Mutating a minibinder against ribonuclease VapC

The starting design was a helical minibinder of 90 residues that laid its first and third helices against ribonuclease VapC from unclassified Betaproteobacteria. All structures and changes in binding came from computational prediction, not from laboratory measurement.

Target sequence: MATTVERALNRHRLVALDTSVLIYYLEASPTFGKAANAVLRAVARARVAAIASELVLLELLVAPLRKQLQDAADEIELTLTHFPNLTLAPITRSVLLRAAEIRARYELRTPDAIMLATAVESGATLAITNDKTWQKVNECEILLLRDVQA

Starting binder sequence: SEEEEEAMAESLADLYEIHRRRLLGLFQELRKRGSSDSEELNSLVDEVLADAKSVFEENFSPEEAQRMFAKQSKRMNGIRDFLVRKLRKQ

A model of the two together, with the target as the first chain:
């Protein structure tokens, strides 16, 4: 039986992932882990391609590095860098200029603006997050993980 | 066909996860031993790719199996290169 996630993804060829989606997936969150897993499994099985900013590595590695858990940090970096059909996009000058426009227009925080600019610059038509403030953005469709039923 | 592409992608994803876990497990064992010997990682890559080739050839056409094997090979070699680099930094 197709999940609500699969129905949302069918309309898109490339989706952008917020850091929170990756956190929920890696931690198997009791609240949103099933929805995040459904998204990442669809990506791994090539039902949709995904893109995320390389900024997600910064955000995800702080906690294990602060705890001096180098094996955990290495595993996160490996998992995301080599995840099938997921691209970690560099933060280019073009991305930064677009992020400035997005931040000015929607008053989003810098990390969010970079991630949304990455989505736009990459041609992603859907951005997946659990942050309601992204819903103000008109450059692409926004899917909140809280609205997904696994 | 679209159904054939889905089957190929599912088989690739399933085997990728199995093989990735094996490579990561060996890496963690090597790090615990204080070893920087990449030969064990190289040998495991050869083993998992031989396994992948057998699985793909048993379940898909020769042309499909070749494309799947090329993808899996690129993925496993990329993981190996990443892990070797991390071993050298310990």

On the binder's first helix, A9, E10 and A13 gathered around target R45, which also formed a salt bridge with binder D14. Binder Y16 hydrogen-bonded to the backbone of target H82 and leaned on target P84. Farther along, binder L24 lay against target E75, and binder R31 paired with the target's acidic D71 and D74.

On the third helix, binder R75 touched target P84, while binder I79 and F82 together covered target E77, L78 and H82. Binder K86 formed salt bridges with target D74 and E77. Each mutant was compared with the parent sequence, meaning the best design up to that point.

The first mutant combined A9I and F82M, and it scored below the starting design. Isoleucine touched target R45 as alanine had. Methionine kept the phenylalanine's contacts with target E77 and L78 and also reached T81 and H82, while binder A13 lost target A44. Trading a rigid ring for a flexible chain may have been costly, or isoleucine may have crowded its neighbours, but the pair could not separate these explanations.

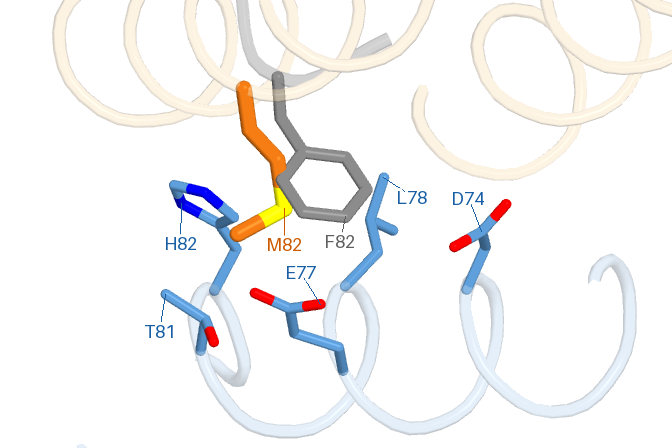
F82M beside target D74, E77, L78, T81 and H82, with the old side chain gray, the new one orange and target residues blue. In every panel, a dashed line is a polar contact in that particular model; the description keeps to bonds found in a majority of the models.

E10Y made the modelled interaction weaker. Tyrosine stayed against target R45 and added a hydrogen bond to target R47. That bond perhaps failed to repay the cost of a bulky ring and a lost negative charge beside the arginines.

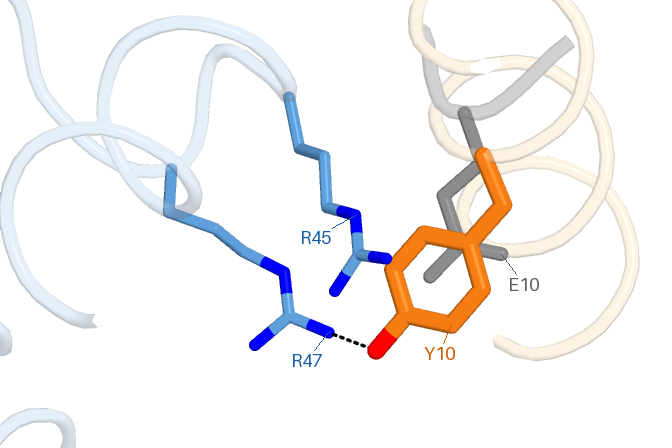
E10Y with target R45 and R47.

The mutant carrying E6N and I79V scored above the starting design and became the parent sequence. Binder E6 had lacked a steady partner, whereas asparagine lay against target R47 and hydrogen-bonded to it. Valine, one carbon smaller than isoleucine, preserved the contacts with target L78 and H82. The new hydrogen bond offered a plausible explanation, although neither mutation was tested alone.

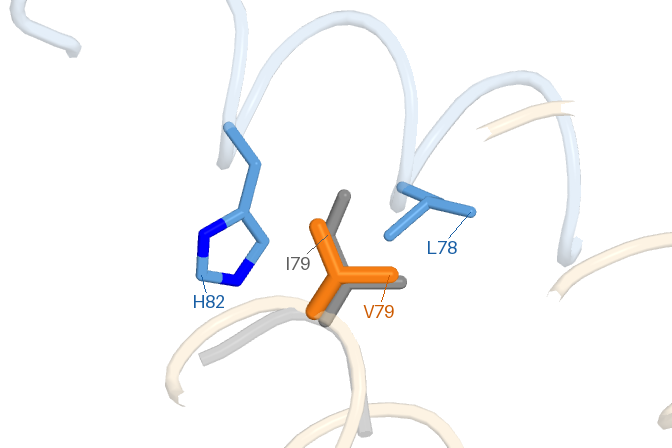
I79V against target L78 and H82.

With L24E, the modelled interaction became much weaker. Leucine had rested on target E75, and the mutant could no longer be placed reliably on the target. Putting a negative charge beside an acidic stretch was a likely cause, together with the loss of leucine's nonpolar surface.

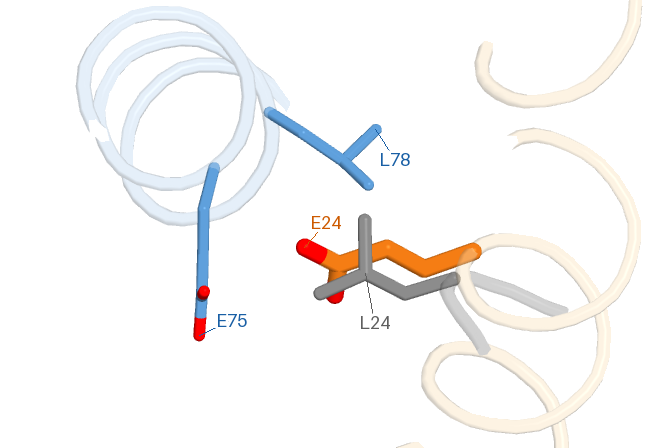
L24E near target E75 and L78.

A9N strengthened the modelled interaction and was carried forward. Alanine had touched only target R45, while asparagine also reached A46 in the adjoining loop. A somewhat longer, polar side chain seemed to suit this spot, where a target helix gave way to a loop flanked by arginines.

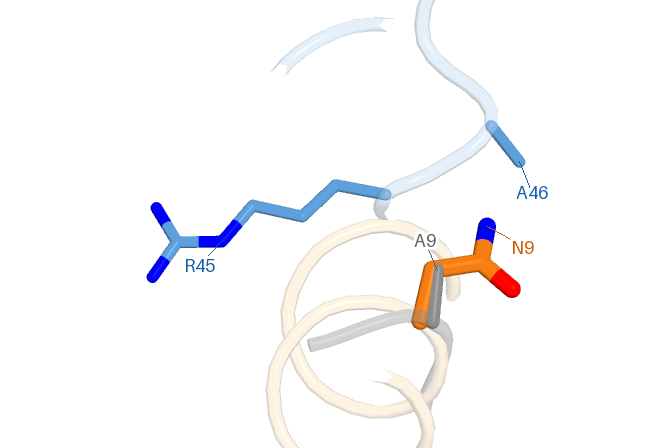
A9N beside target R45 and A46.

Y16Q scored far below the parent sequence. Glutamine kept both the hydrogen bond to the backbone of target H82 and the contact with target P84, and new contacts appeared elsewhere with target L78 and D71. The contacts therefore did not explain the drop. Aromatic rings often stack favourably on proline, so tyrosine may have supplied a fit that a flexible amide could not.

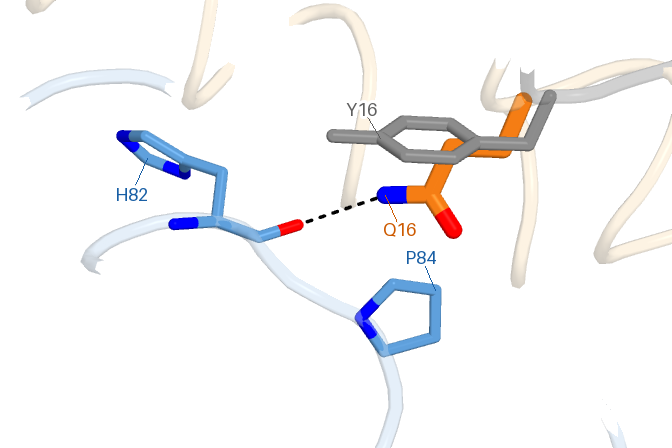
Y16Q with target H82 and P84.

L24P left the modelled interaction far weaker. Where leucine had met target E75, there was now no dependable arrangement of the complex to inspect. Proline lacks the backbone hydrogen that a helix needs and probably distorted the first helix. Like glutamate, it also removed whatever packing the leucine provided.

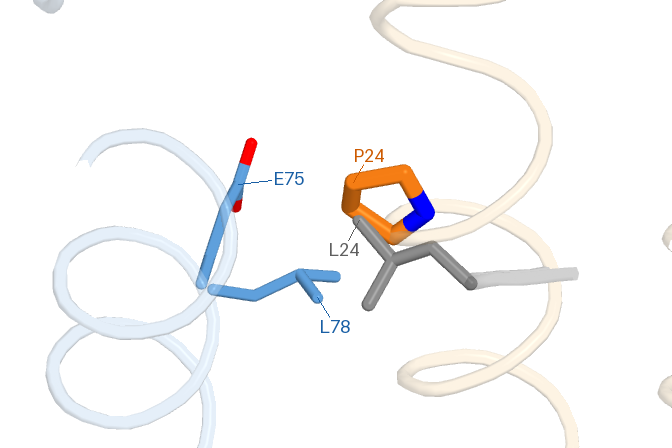
L24P near target E75 and L78.

Together, E10A and Q28F scored above the parent sequence, and both were kept. Binder E10 had by then formed a salt bridge with target R47; alanine gave this up and only grazed target R45. At binder position 28, a glutamine that had brushed target D71 and E75 became a phenylalanine resting against D71. The gain could have come from the ring's packing, from alanine's small size and preference for helices, or from both. In any case, the salt bridge proved expendable in this pair.

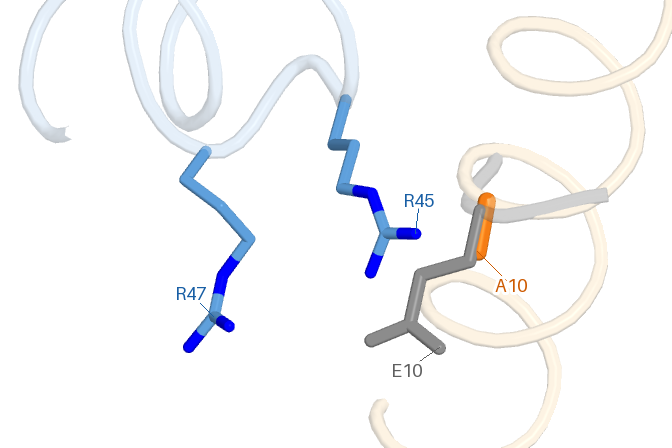
E10A beside target R45 and R47.

The next mutant, A13P with G78L, scored far below the new parent sequence. Proline retained alanine's contacts with target A44 and R45, but binder D14 lost its salt bridge to R45. Leucine replaced the glycine's backbone hydrogen bond to target H82 with simple packing, and binder V79 lost touch with that histidine. A proline-strained first helix was a reasonable suspect, though the leucine may have contributed.

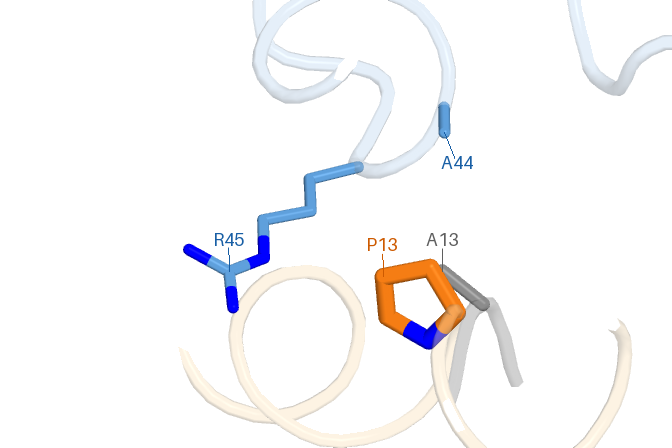
A13P against target A44 and R45.

Pairing A13K with R20A weakened the modelled interaction greatly. Lysine touched target A44 but no longer R45, and the links from binder N9 to target A46 and from binder D14 to target R45 disappeared. Alanine at binder position 20 gave up the arginine's hydrogen bond to target T79. A long, positive side chain probably fitted poorly beside target R45, but its share of the loss could not be separated from that of the missing hydrogen bond.

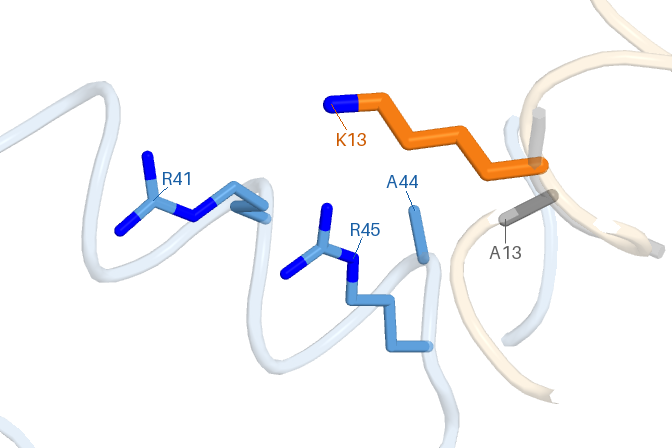
A13K with target R41, A44 and R45.

The A10V and F82W mutant scored far below the parent sequence. Valine pressed more fully on target R45 than alanine had, and tryptophan added target D74 and H82 to the phenylalanine's partners, E77 and L78. The added contacts gave no account of the drop, and this mutant alone could not show which mutation was responsible.

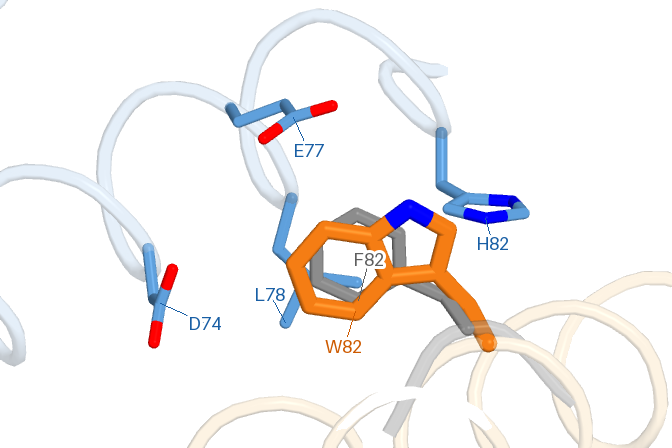
F82W among target D74, E77, L78 and H82.

F82I made the modelled interaction much weaker. Isoleucine held target L78 and gained H82 but lost E77, while binder L24 shifted from target E75 to L78. The short, branched side chain apparently could not cover this face of the target helix as a broad aromatic ring did.

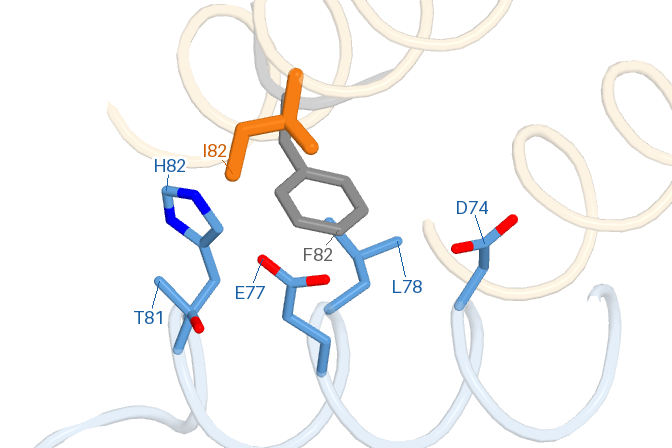
F82I with target D74, E77, L78, T81 and H82.

K86Y scored below the parent sequence. Tyrosine still touched target D74 and E77 and hydrogen-bonded to E77, but the lysine's salt bridges to both were gone. This suggested that the acidic patch rewarded a positive charge more than a neutral hydrogen-bond donor.

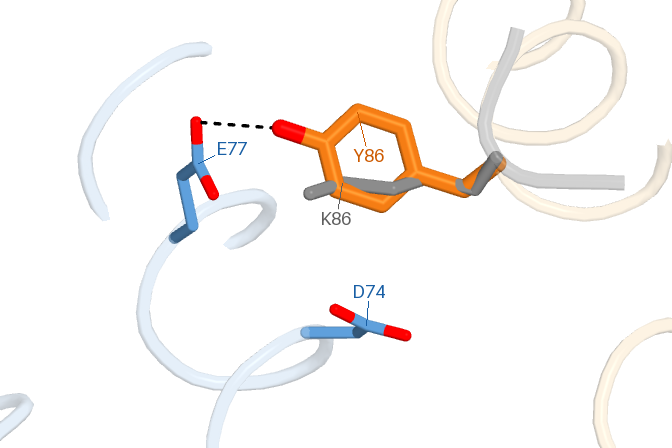
K86Y facing target D74 and E77.

F82W on its own scored about level with the parent sequence and was not kept. Tryptophan again spanned target D74, E77, L78 and H82, so a larger aromatic ring was tolerated without benefit. By inference, the earlier loss with A10V and F82W came from the valine, alone or in combination. Valine branches close to the backbone, which may have suited the helix or the space beside target R45 poorly.

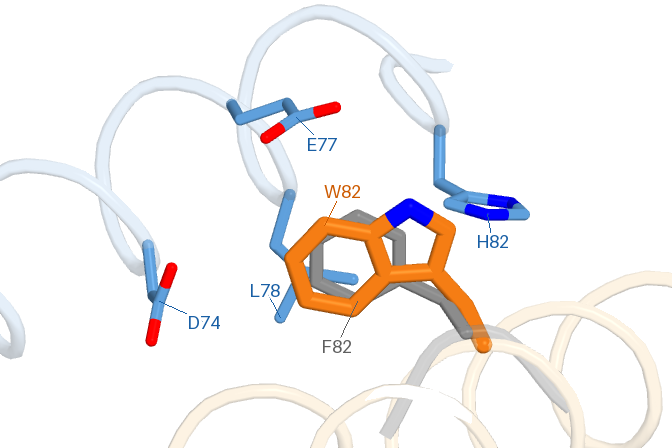
F82W beside target D74, E77, L78 and H82.

The modelled interaction got weaker with L83G. Leucine had only skimmed target L78, and glycine made no lasting contact; binder V79 also lost target L78, although binder R20 gained it. Because glycine makes helices more flexible, the leucine may have mattered mainly as support for the third helix.

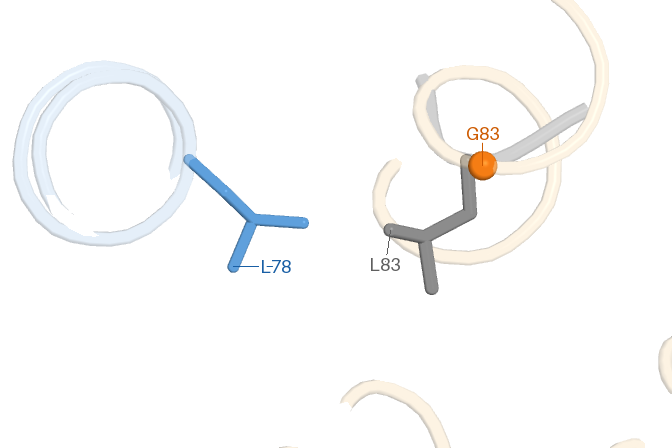
L83G near target L78.

G78E left the modelled interaction essentially unchanged, and the parent sequence stayed. Glutamate lay against target H82, replacing both the glycine's backbone hydrogen bond and binder V79's contact with that residue. The position evidently had room for a side chain, which hinted, without proving it, that proline had been the larger problem in the A13P and G78L mutant.

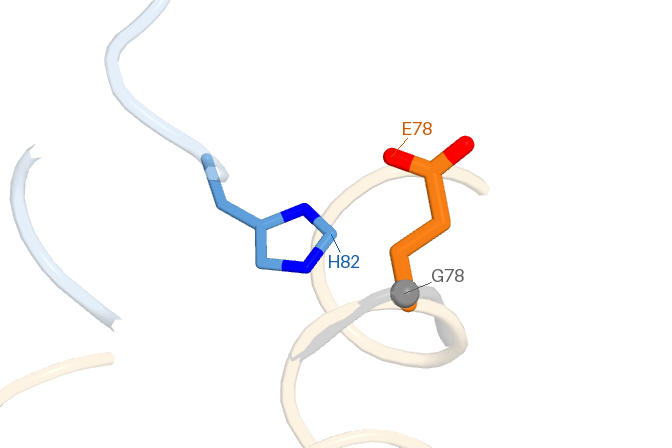
G78E next to target H82.

The mutant with E5L and F28K scored about the same as the parent sequence and was set aside. Binder position 5 had no steady target contact before or after. At position 28, the ring's packing on target D71 gave way to a salt bridge from lysine to target E75, possibly an even trade.

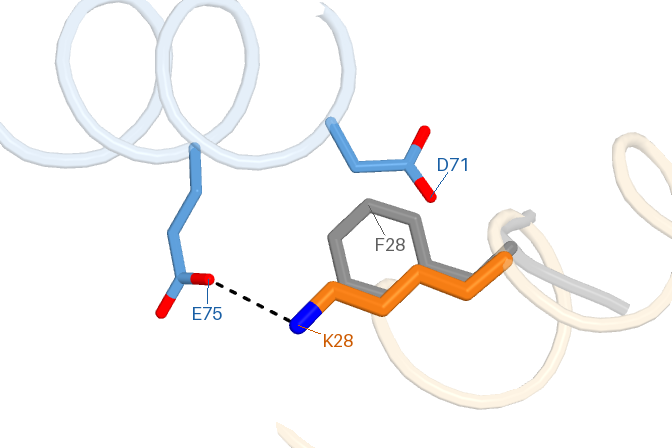
F28K with target D71 and E75.

Combining F27Y and R75Q made the modelled interaction neither clearly stronger nor weaker, so neither was retained. Tyrosine turned a faint contact with target D74 into packing and a hydrogen bond, while binder R31 lost its salt bridge to D74 and touched target Q70. Glutamine kept little of the arginine's contact with target P84. These gains and losses may have cancelled.

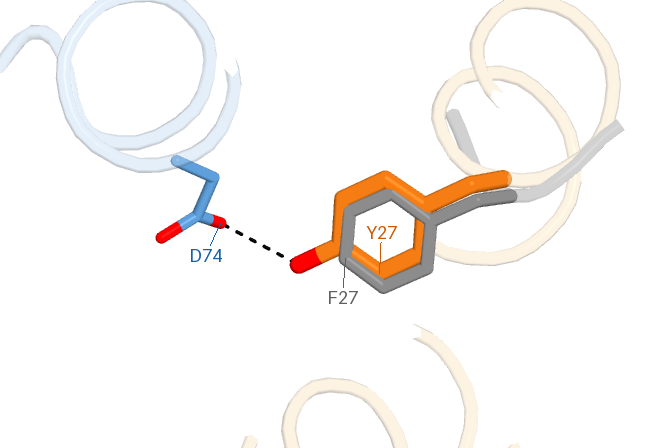
F27Y beside target D74.

The best design overall carried E6N, A9N, E10A, Q28F and I79V. It scored far above the starting design, and its interface was predicted with confidence. The hydrogen bond from binder N6 to target R47 was no longer among its steady contacts, leaving that residue's lasting role uncertain.

Final binder sequence: SEEEENAMNASLADLYEIHRRRLLGLFFELRKRGSSDSEELNSLVDEVLADAKSVFEENFSPEEAQRMFAKQSKRMNGVRDFLVRKLRKQ

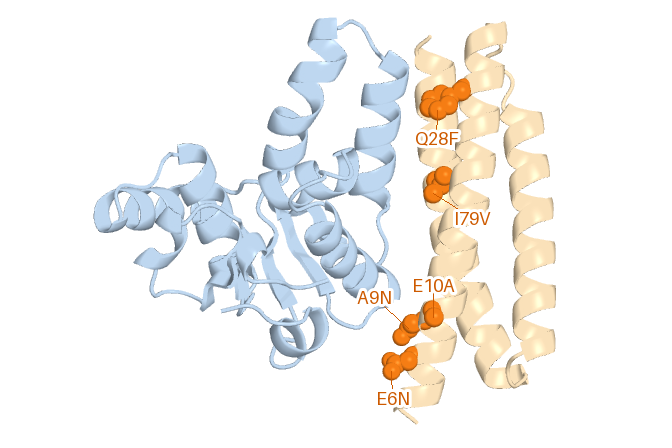
The whole final complex, with the target pale blue, the binder pale orange and side chains that differ from the start as orange spheres.

Around target A44 to R47, the predictions favoured compact binder side chains: asparagine at 9 and alanine at 10 and 13, with D14 supplying a negative partner for target R45. In the middle of the site, they favoured binder Y16 against target H82 and P84, leucine at 24 against target E75, and an aromatic ring at 82, either phenylalanine or tryptophan, over target E77 and L78. Binder V79 and L83 provided nonpolar support nearby, and binder R20 reached target T79. Along the target's acidic D71, D74 and E77, the preferred design kept the positive binder residues R31 and K86, while binder positions 27, 28, 75 and 78 allowed some variation.

The predictions argued against glutamate or proline at binder position 24, tyrosine at 10, loss of the rings at 16 and 82, glycine at 83 and loss of the charge at 86. Paired mutations also cast doubt on valine at 10 and on proline or lysine at 13. Extra contacts were a poor guide by themselves: the predictions appeared to favour intact helices whose side chains matched the size and charge of each patch on the target.